The binder, a nanobody, covers a helix and the neighbouring strands and loops of a DUF3006 domain-containing protein from Halobacteria. The helix presents a hydrophobic patch among arginines, while the strands and loops are largely acidic.

Target: MSDGTYTATVDRIEEGIAVCLLESEGEVIDERRLDAGELPDDCGEGTVLEIELRNDEVVALTPDRGESERRRERAQSRFDRLSRRPDEER

Starting nanobody: QVQLQESGGGLVEAGGSLRLSCLGSGLTLSSIGMGWFRQAPGKEREFVASIYPGDGSTNYADSVKGRFTISRDNAKNTVYLQMSSLKPEDTAVYYCAGVDHLNNVVWGQGTQVTVSS

Predicted starting complex, target first:
């Protein structure tokens, strides 16, 4: 991978290993496996990070708590638009 | 290839219980928002329940609160809908759905639940 900063999502944490999916232009382009202890506080599965790569290695992790919350809200909004609740009268 | 596959539907008498399963392939369900929806013949699809990553927060439609429970088993990459105190009004095709990290919706094929009087 080229040196640079990438948006990533913590896809899963298994046996102390975090698998982070690197994203570019609406696609997953790569992944990195990290010791889960290296994650910033409160960065569990489904959260968003900014990952800096240098010589194909992770050199910095920055949480993007705002984007994590925005993605959760967007998923809830998607579900709301996909259905009509039968008990709504307004 | 990304897929969601429901199972566990069937015929059950009112007051009975069923557990639906939604198995993910090519997609990690514990890191995305997952939901159950249902559609009865001639009716619009309706939201049933959702579960989100992290604290595992859940939401339920009012019509199922106290009777249905959404949960997941991360080791099996499976989301469940435990249904109890079933009523004839719960008869529908039940679908699981997920919203991936890129905000795309993935749907399963559906499983029929029929609750007889």
């Amino acid at each position: 991978m080229s040196d640079g900063t990438y948006t990533a999502t913590v896809d899963r944490i298994e046996e102390g290993i975090a698998v982070c999916l690197l994203e570019s232009e609406g696609e997953v382009i790569d992944e990195r496996r990290l010791d889960a202890g290296e994650l910033p506080d409160d960065c569990g599965e489904g959260t968003v990070l900014e990952i800096e790569l240098r010589n194909d290695e992770v050199v910095a992790l920055t949480p993007d708590r705002g984007e994590s919350e925005r993605r959760r809200e967007r998923a809830q909004s998607r579900f709301d638009r996909l259905s009509r609740r039968p008990d709504e009268e307004r | 290839q990304v897929q969601l596959q429901e199972s566990g539907g069937g015929l059950v008498e009112a007051g009975g219980s069923l557990r639906l399963s939604c198995l993910g392939s090519g997609l990690t369900l514990s890191s995305i928002g997952m939901g159950w929806f249902r559609q009865a013949p001639g009716k619009e699809r309706e939201f049933v329940a959702s579960i989100y990553p992290g604290d595992g927060s859940t939401n339920y439609a009012d019509s199922v609160k106290g009777r249905f429970t959404i949960s997941r088993d991360n080791a099996k990459n499976t989301v469940y809908l435990q249904m109890s105190s079933l009523k004839p009004e719960d008869t529908a095709v039940y679908y699981c759905a997920g919203v991936d990290h890129l905000n795309n919706v993935v749907w399963g094929q559906g499983t029929q639940v029929t609750v007889s009087s």

All structures and binding effects are computed rather than measured, and may be mistaken. Numbering is sequential along each chain, not by an antibody scheme. Edits are always to the binder, and each design is compared with the working design, the best so far.

The first design changes S to T at position 31, where the CDR1 serine hydrogen-bonds to target D11 and lies against E45. It would seem that this leaves predicted affinity about where it was. The pose shifts and the threonine rests on target T9, while binder S30 and N74 bond to D11, perhaps compensating. The edit is not kept.

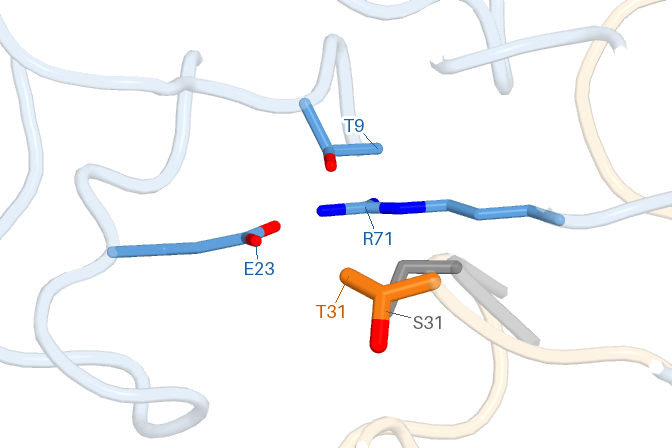
S to T at position 31 (old side chain gray, new orange) near target T9, E23 and R71 (blue), with the old binder laid onto the new pose. Only one of the repeated predictions is pictured each time, with dashes for its possible hydrogen bonds; the text counts only contacts that most of the models share.

In CDR3, G to P at position 98 replaces a glycine that grazes target F79. Once proline is introduced, the binder is expected to be much weaker. No reliable pose emerges, possibly because the ring distorts the base of the loop.

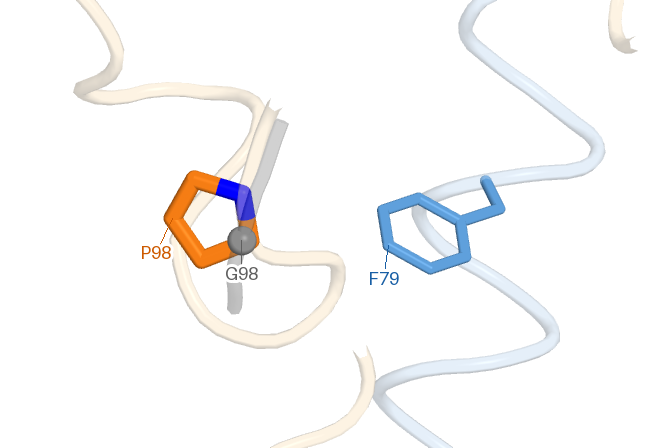
G to P at position 98 near target F79, with the variant laid onto the earlier pose.

The next design pairs P to S at position 53 with H to Y at position 101. The CDR2 proline rests on target G46; the CDR3 histidine touches target T9 and hydrogen-bonds to D11 and, through its backbone, R71. What the pair does is reduce predicted binding. The serine finds no lasting partner, the tyrosine moves to target G46, and CDR1 loses hydrogen bonds as the pose shifts.

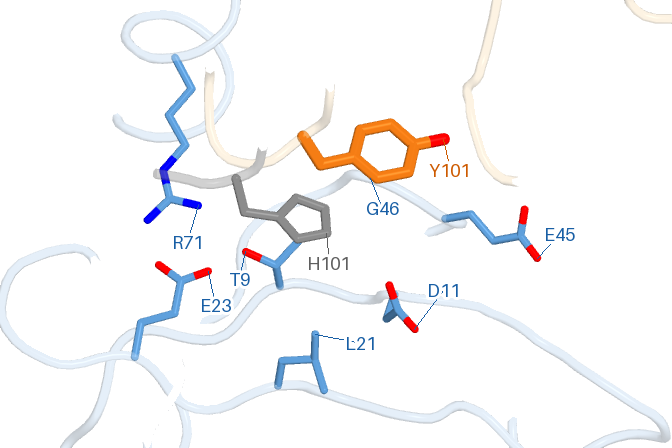
H to Y at position 101 among target T9, D11, G46 and R71.

G to D at position 33 alters a CDR1 glycine just within reach of target F79. The modelled interaction suffers greatly, and the binder cannot be placed with confidence. Burying a carboxylate against this hydrophobic patch is probably costly.

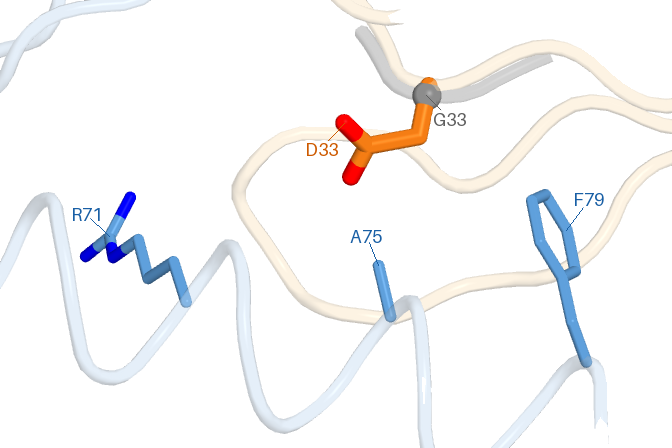
G to D at position 33 near target R71, A75 and F79.

P to G at position 53, made alone, removes the ring resting on target G46. This appears to lower predicted affinity. The pose becomes uncertain; since both replacements here accompany a loss, proline may be holding CDR2 in shape.

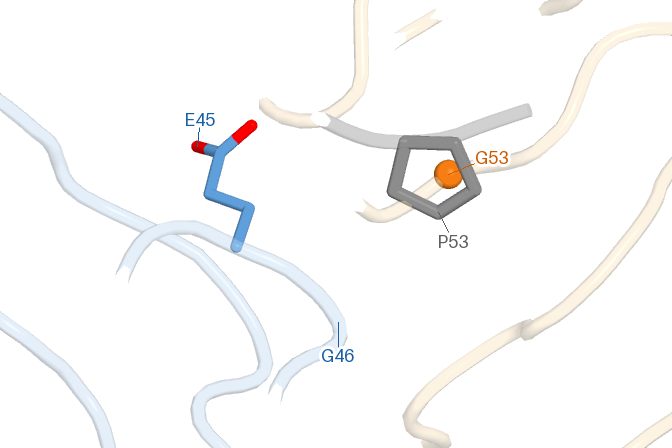
P to G at position 53 near target E45 and G46.

Another glycine at the edge of target F79 is replaced by G to P at position 35. With this edit, the computed binding becomes far weaker. No dependable pose is found, and proline may disrupt the strand leading out of CDR1.

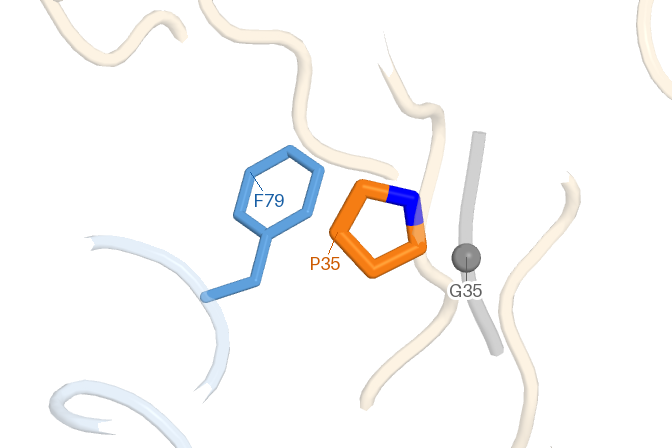
G to P at position 35 near target F79.

G to N at position 35 puts an amide in place of that same glycine. Its effect is to reduce predicted binding, though less than proline does. The pose is again unresolved, suggesting that this site has little room for a side chain.

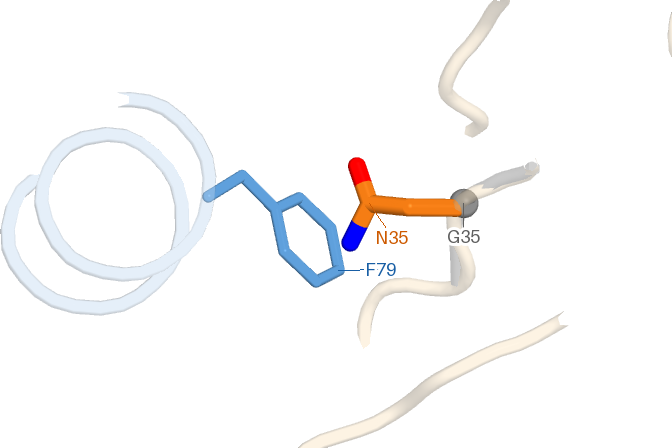
G to N at position 35 near target F79, with the variant laid onto the earlier pose.

H to Y at position 101 now comes alone, replacing the histidine that contacts target T9, D11 and R71. The modelled interaction is essentially unaffected. Tyrosine packs against target T9, L21, E23 and V28, which may offset the lost hydrogen bonds and points to position 53 as the likelier liability in the earlier pair. The working design is still the starting one.

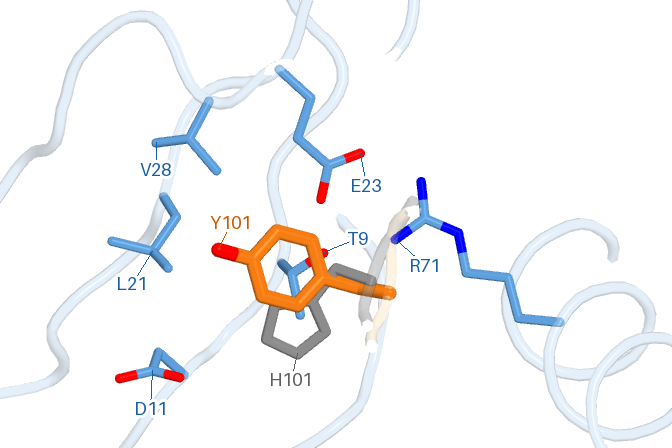
H to Y at position 101 among target T9, D11, L21, E23 and V28.

S to W at position 50 accompanies L to V at position 102. The CDR2 serine lies against target F79, and the CDR3 leucine against target E23, G26 and E27. It would seem that the pair leaves predicted affinity far lower. No credible pose remains; tryptophan may crowd F79 or valine fall short of its partners, but the effects cannot be separated.

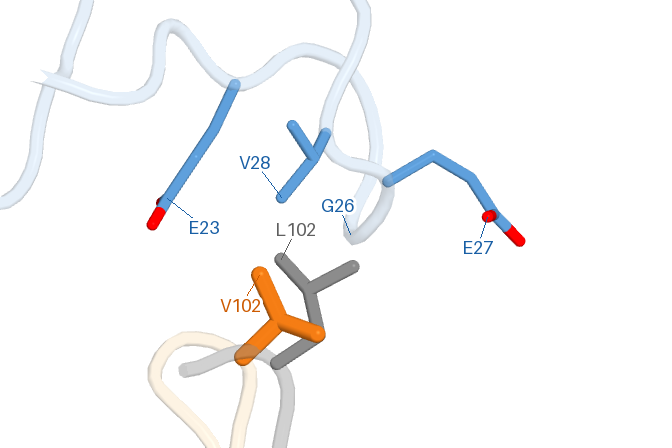
L to V at position 102 near target E23, G26, E27 and V28.

In CDR2, G to F at position 54 joins D to S at position 55. The glycine skims target E45, and the aspartate forms a salt bridge with target R72. Once both are introduced, the binder is predicted to be neither tighter nor weaker. Neither new residue holds a contact, but in the shifted pose binder Y52 bonds to target D80, so the salt bridge seems replaceable. The pair is not retained.

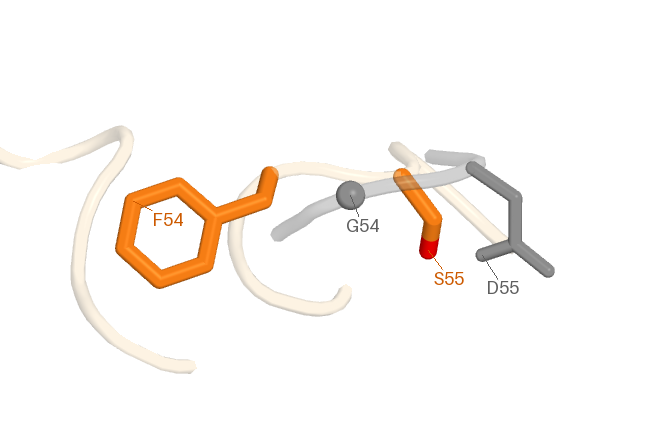
G to F at position 54 and D to S at position 55, with the old binder laid onto the new pose and no target residue close enough to draw.

The following design combines T to G at position 28 with N to R at position 104. The CDR1 threonine hydrogen-bonds to target D11, while the CDR3 asparagine has no regular partner. What these edits do is boost predicted binding, and this becomes the working design. The pose shifts, with binder S30 bonding to D11, but the glycine only brushes the target and the arginine makes no stable contact. Extra room in CDR1 or positive charge near an acidic surface could contribute; neither edit is isolated.

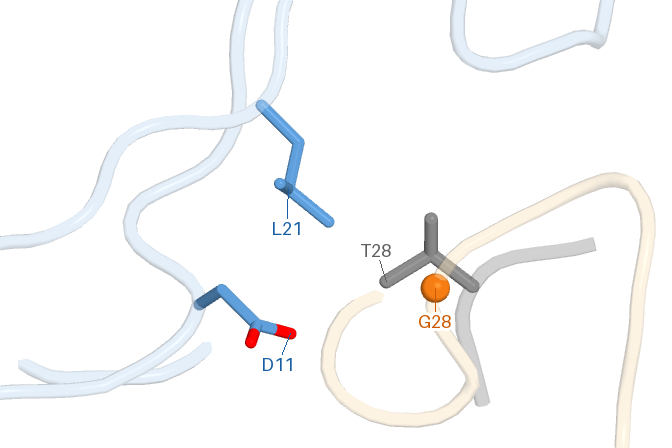
T to G at position 28 near target D11 and L21, with the old binder laid onto the new pose.

G to P at position 33 replaces a glycine that now lightly touches target A75 and F79. The modelled interaction benefits, and the edit is carried forward. Proline packs against both residues, plausibly filling a nonpolar gap that aspartate suits poorly. As the pose adjusts, binder G28 and S31 bond to target D11 and S30 returns to target E45.

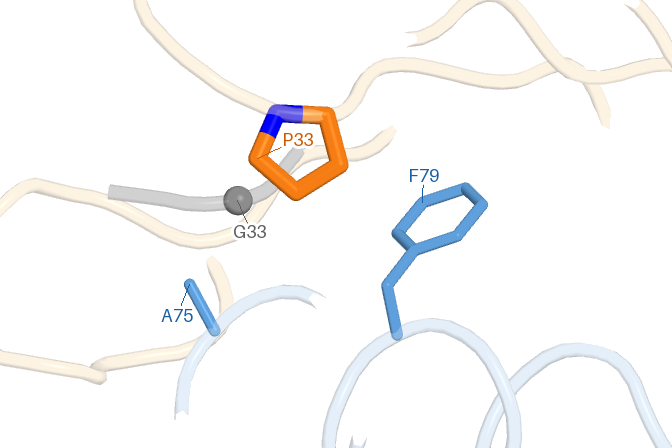
G to P at position 33 beside target A75 and F79.

S to L at position 31 comes with L to I at position 102. The serine bonds to the backbone of target D11, and the leucine lies along target E23, G26 and E27. Together they appear to leave predicted affinity much lower. The new leucine touches target E45 without a hydrogen bond, and the isoleucine makes only glancing contact. Binder S30 loses its bond to E45, and binder R104 the salt bridge it has acquired with E27. Either edit could be responsible.

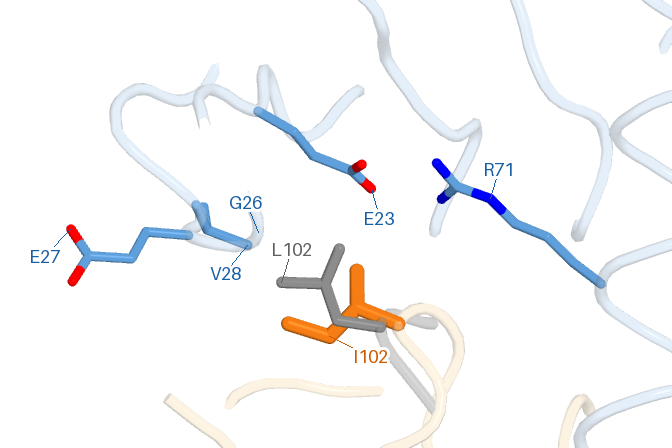
L to I at position 102 near target E23, G26, E27 and R71.

Y to K at position 52 replaces a CDR2 tyrosine that packs against target Q76 and hydrogen-bonds to D80. With lysine in place, the binder is expected to be tighter, and the edit joins the working design. Lysine keeps the Q76 contact, binder P33 also reaches Q76, and framework F37 and R45 meet target P86. A slimmer, positive side chain may let the binder settle closer, although no salt bridge to D80 is seen.

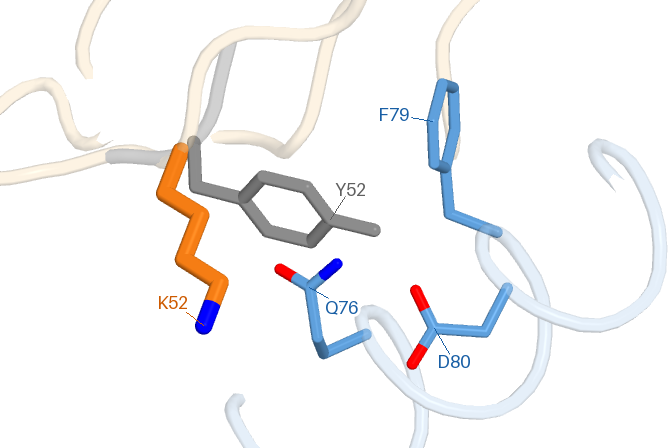
Y to K at position 52 near target Q76, F79 and D80.

L to F at position 27 is paired with S to T at position 50. The CDR1 leucine sits at the fringe of target D11 and R12, and the serine against target F79. The combination reduces computed binding. Both new residues keep the old contacts, but binder S31 loses target D11 and binder F37 loses target P86, so added bulk at either site may unseat the binder.

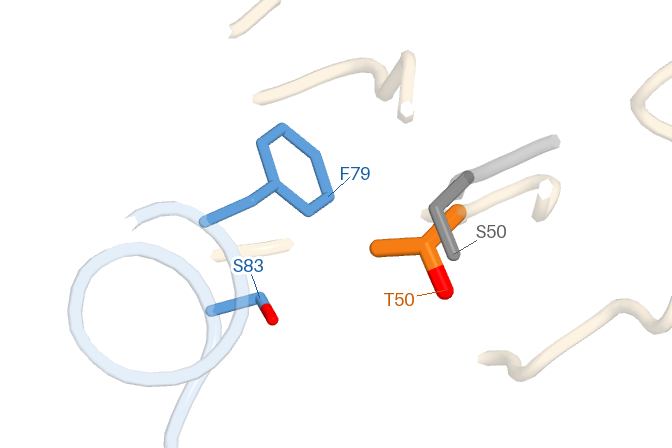
S to T at position 50 near target F79 and S83.

S to H at position 30 replaces the CDR1 serine bonded to target E45. The predicted interaction suffers badly. Histidine preserves that bond, and although the framework loses its contacts with target P86, the contacts do not readily explain so large a drop.

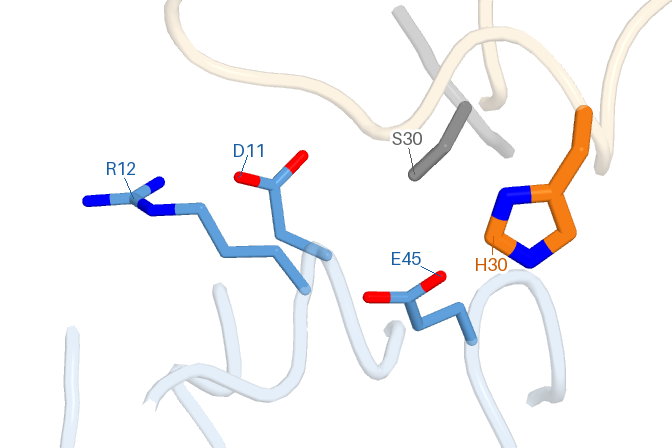
S to H at position 30 near target D11, R12 and E45.

G to W at position 28 replaces the glycine whose backbone bonds to target D11. It would seem that this leaves modelled affinity far lower. Tryptophan spreads over target D11, R12, E14 and E45, but binder S31 and H101 lose their hydrogen bonds to the target. Its bulk probably displaces a polar network worth more than the new packing.

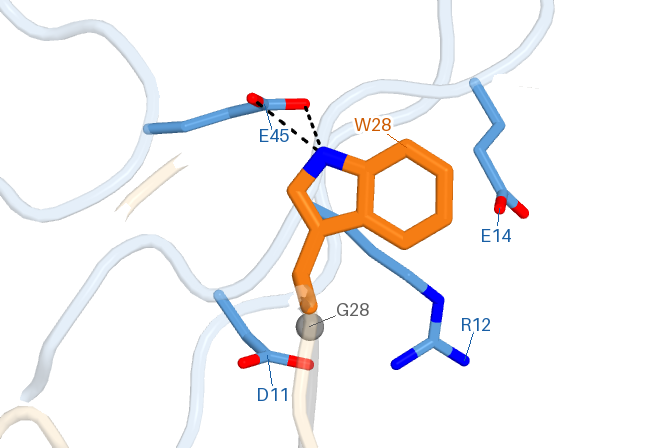
G to W at position 28 among target D11, R12, E14 and E45.

The best design overall carries T to G at position 28, G to P at position 33, Y to K at position 52 and N to R at position 104. It is predicted to bind far better than the start, with a confidently modelled interface.

Final nanobody: QVQLQESGGGLVEAGGSLRLSCLGSGLGLSSIPMGWFRQAPGKEREFVASIKPGDGSTNYADSVKGRFTISRDNAKNTVYLQMSSLKPEDTAVYYCAGVDHLNRVVWGQGTQVTVSS

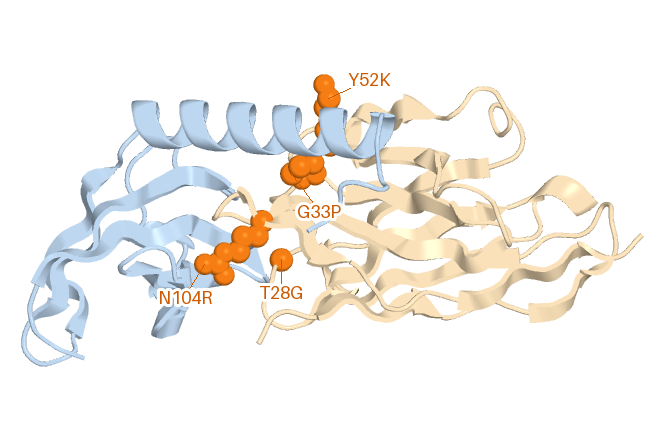
The final complex, with the target pale blue, the binder pale orange and side chains that differ from the start as orange spheres.

The predictions favor nonpolar cover for the target helix around A75, F79 and L82, supplied by binder P33, F37, V99, V105 and W107, with lysine at position 52 beside target Q76. Around target D11 and E45, they favor a compact CDR1 that can hydrogen-bond, with G28, S30 and S31. Binder position 101 accepts histidine or tyrosine, while L102 and R104 meet the acidic stretch around target E27, though neither is tested alone. The predictions also favor keeping binder G35, P53 and G98 and, less certainly, S50. They disfavor aspartate at position 33, proline at 35 or 98, and large rings at 28 or 30, even when these preserve or add contacts.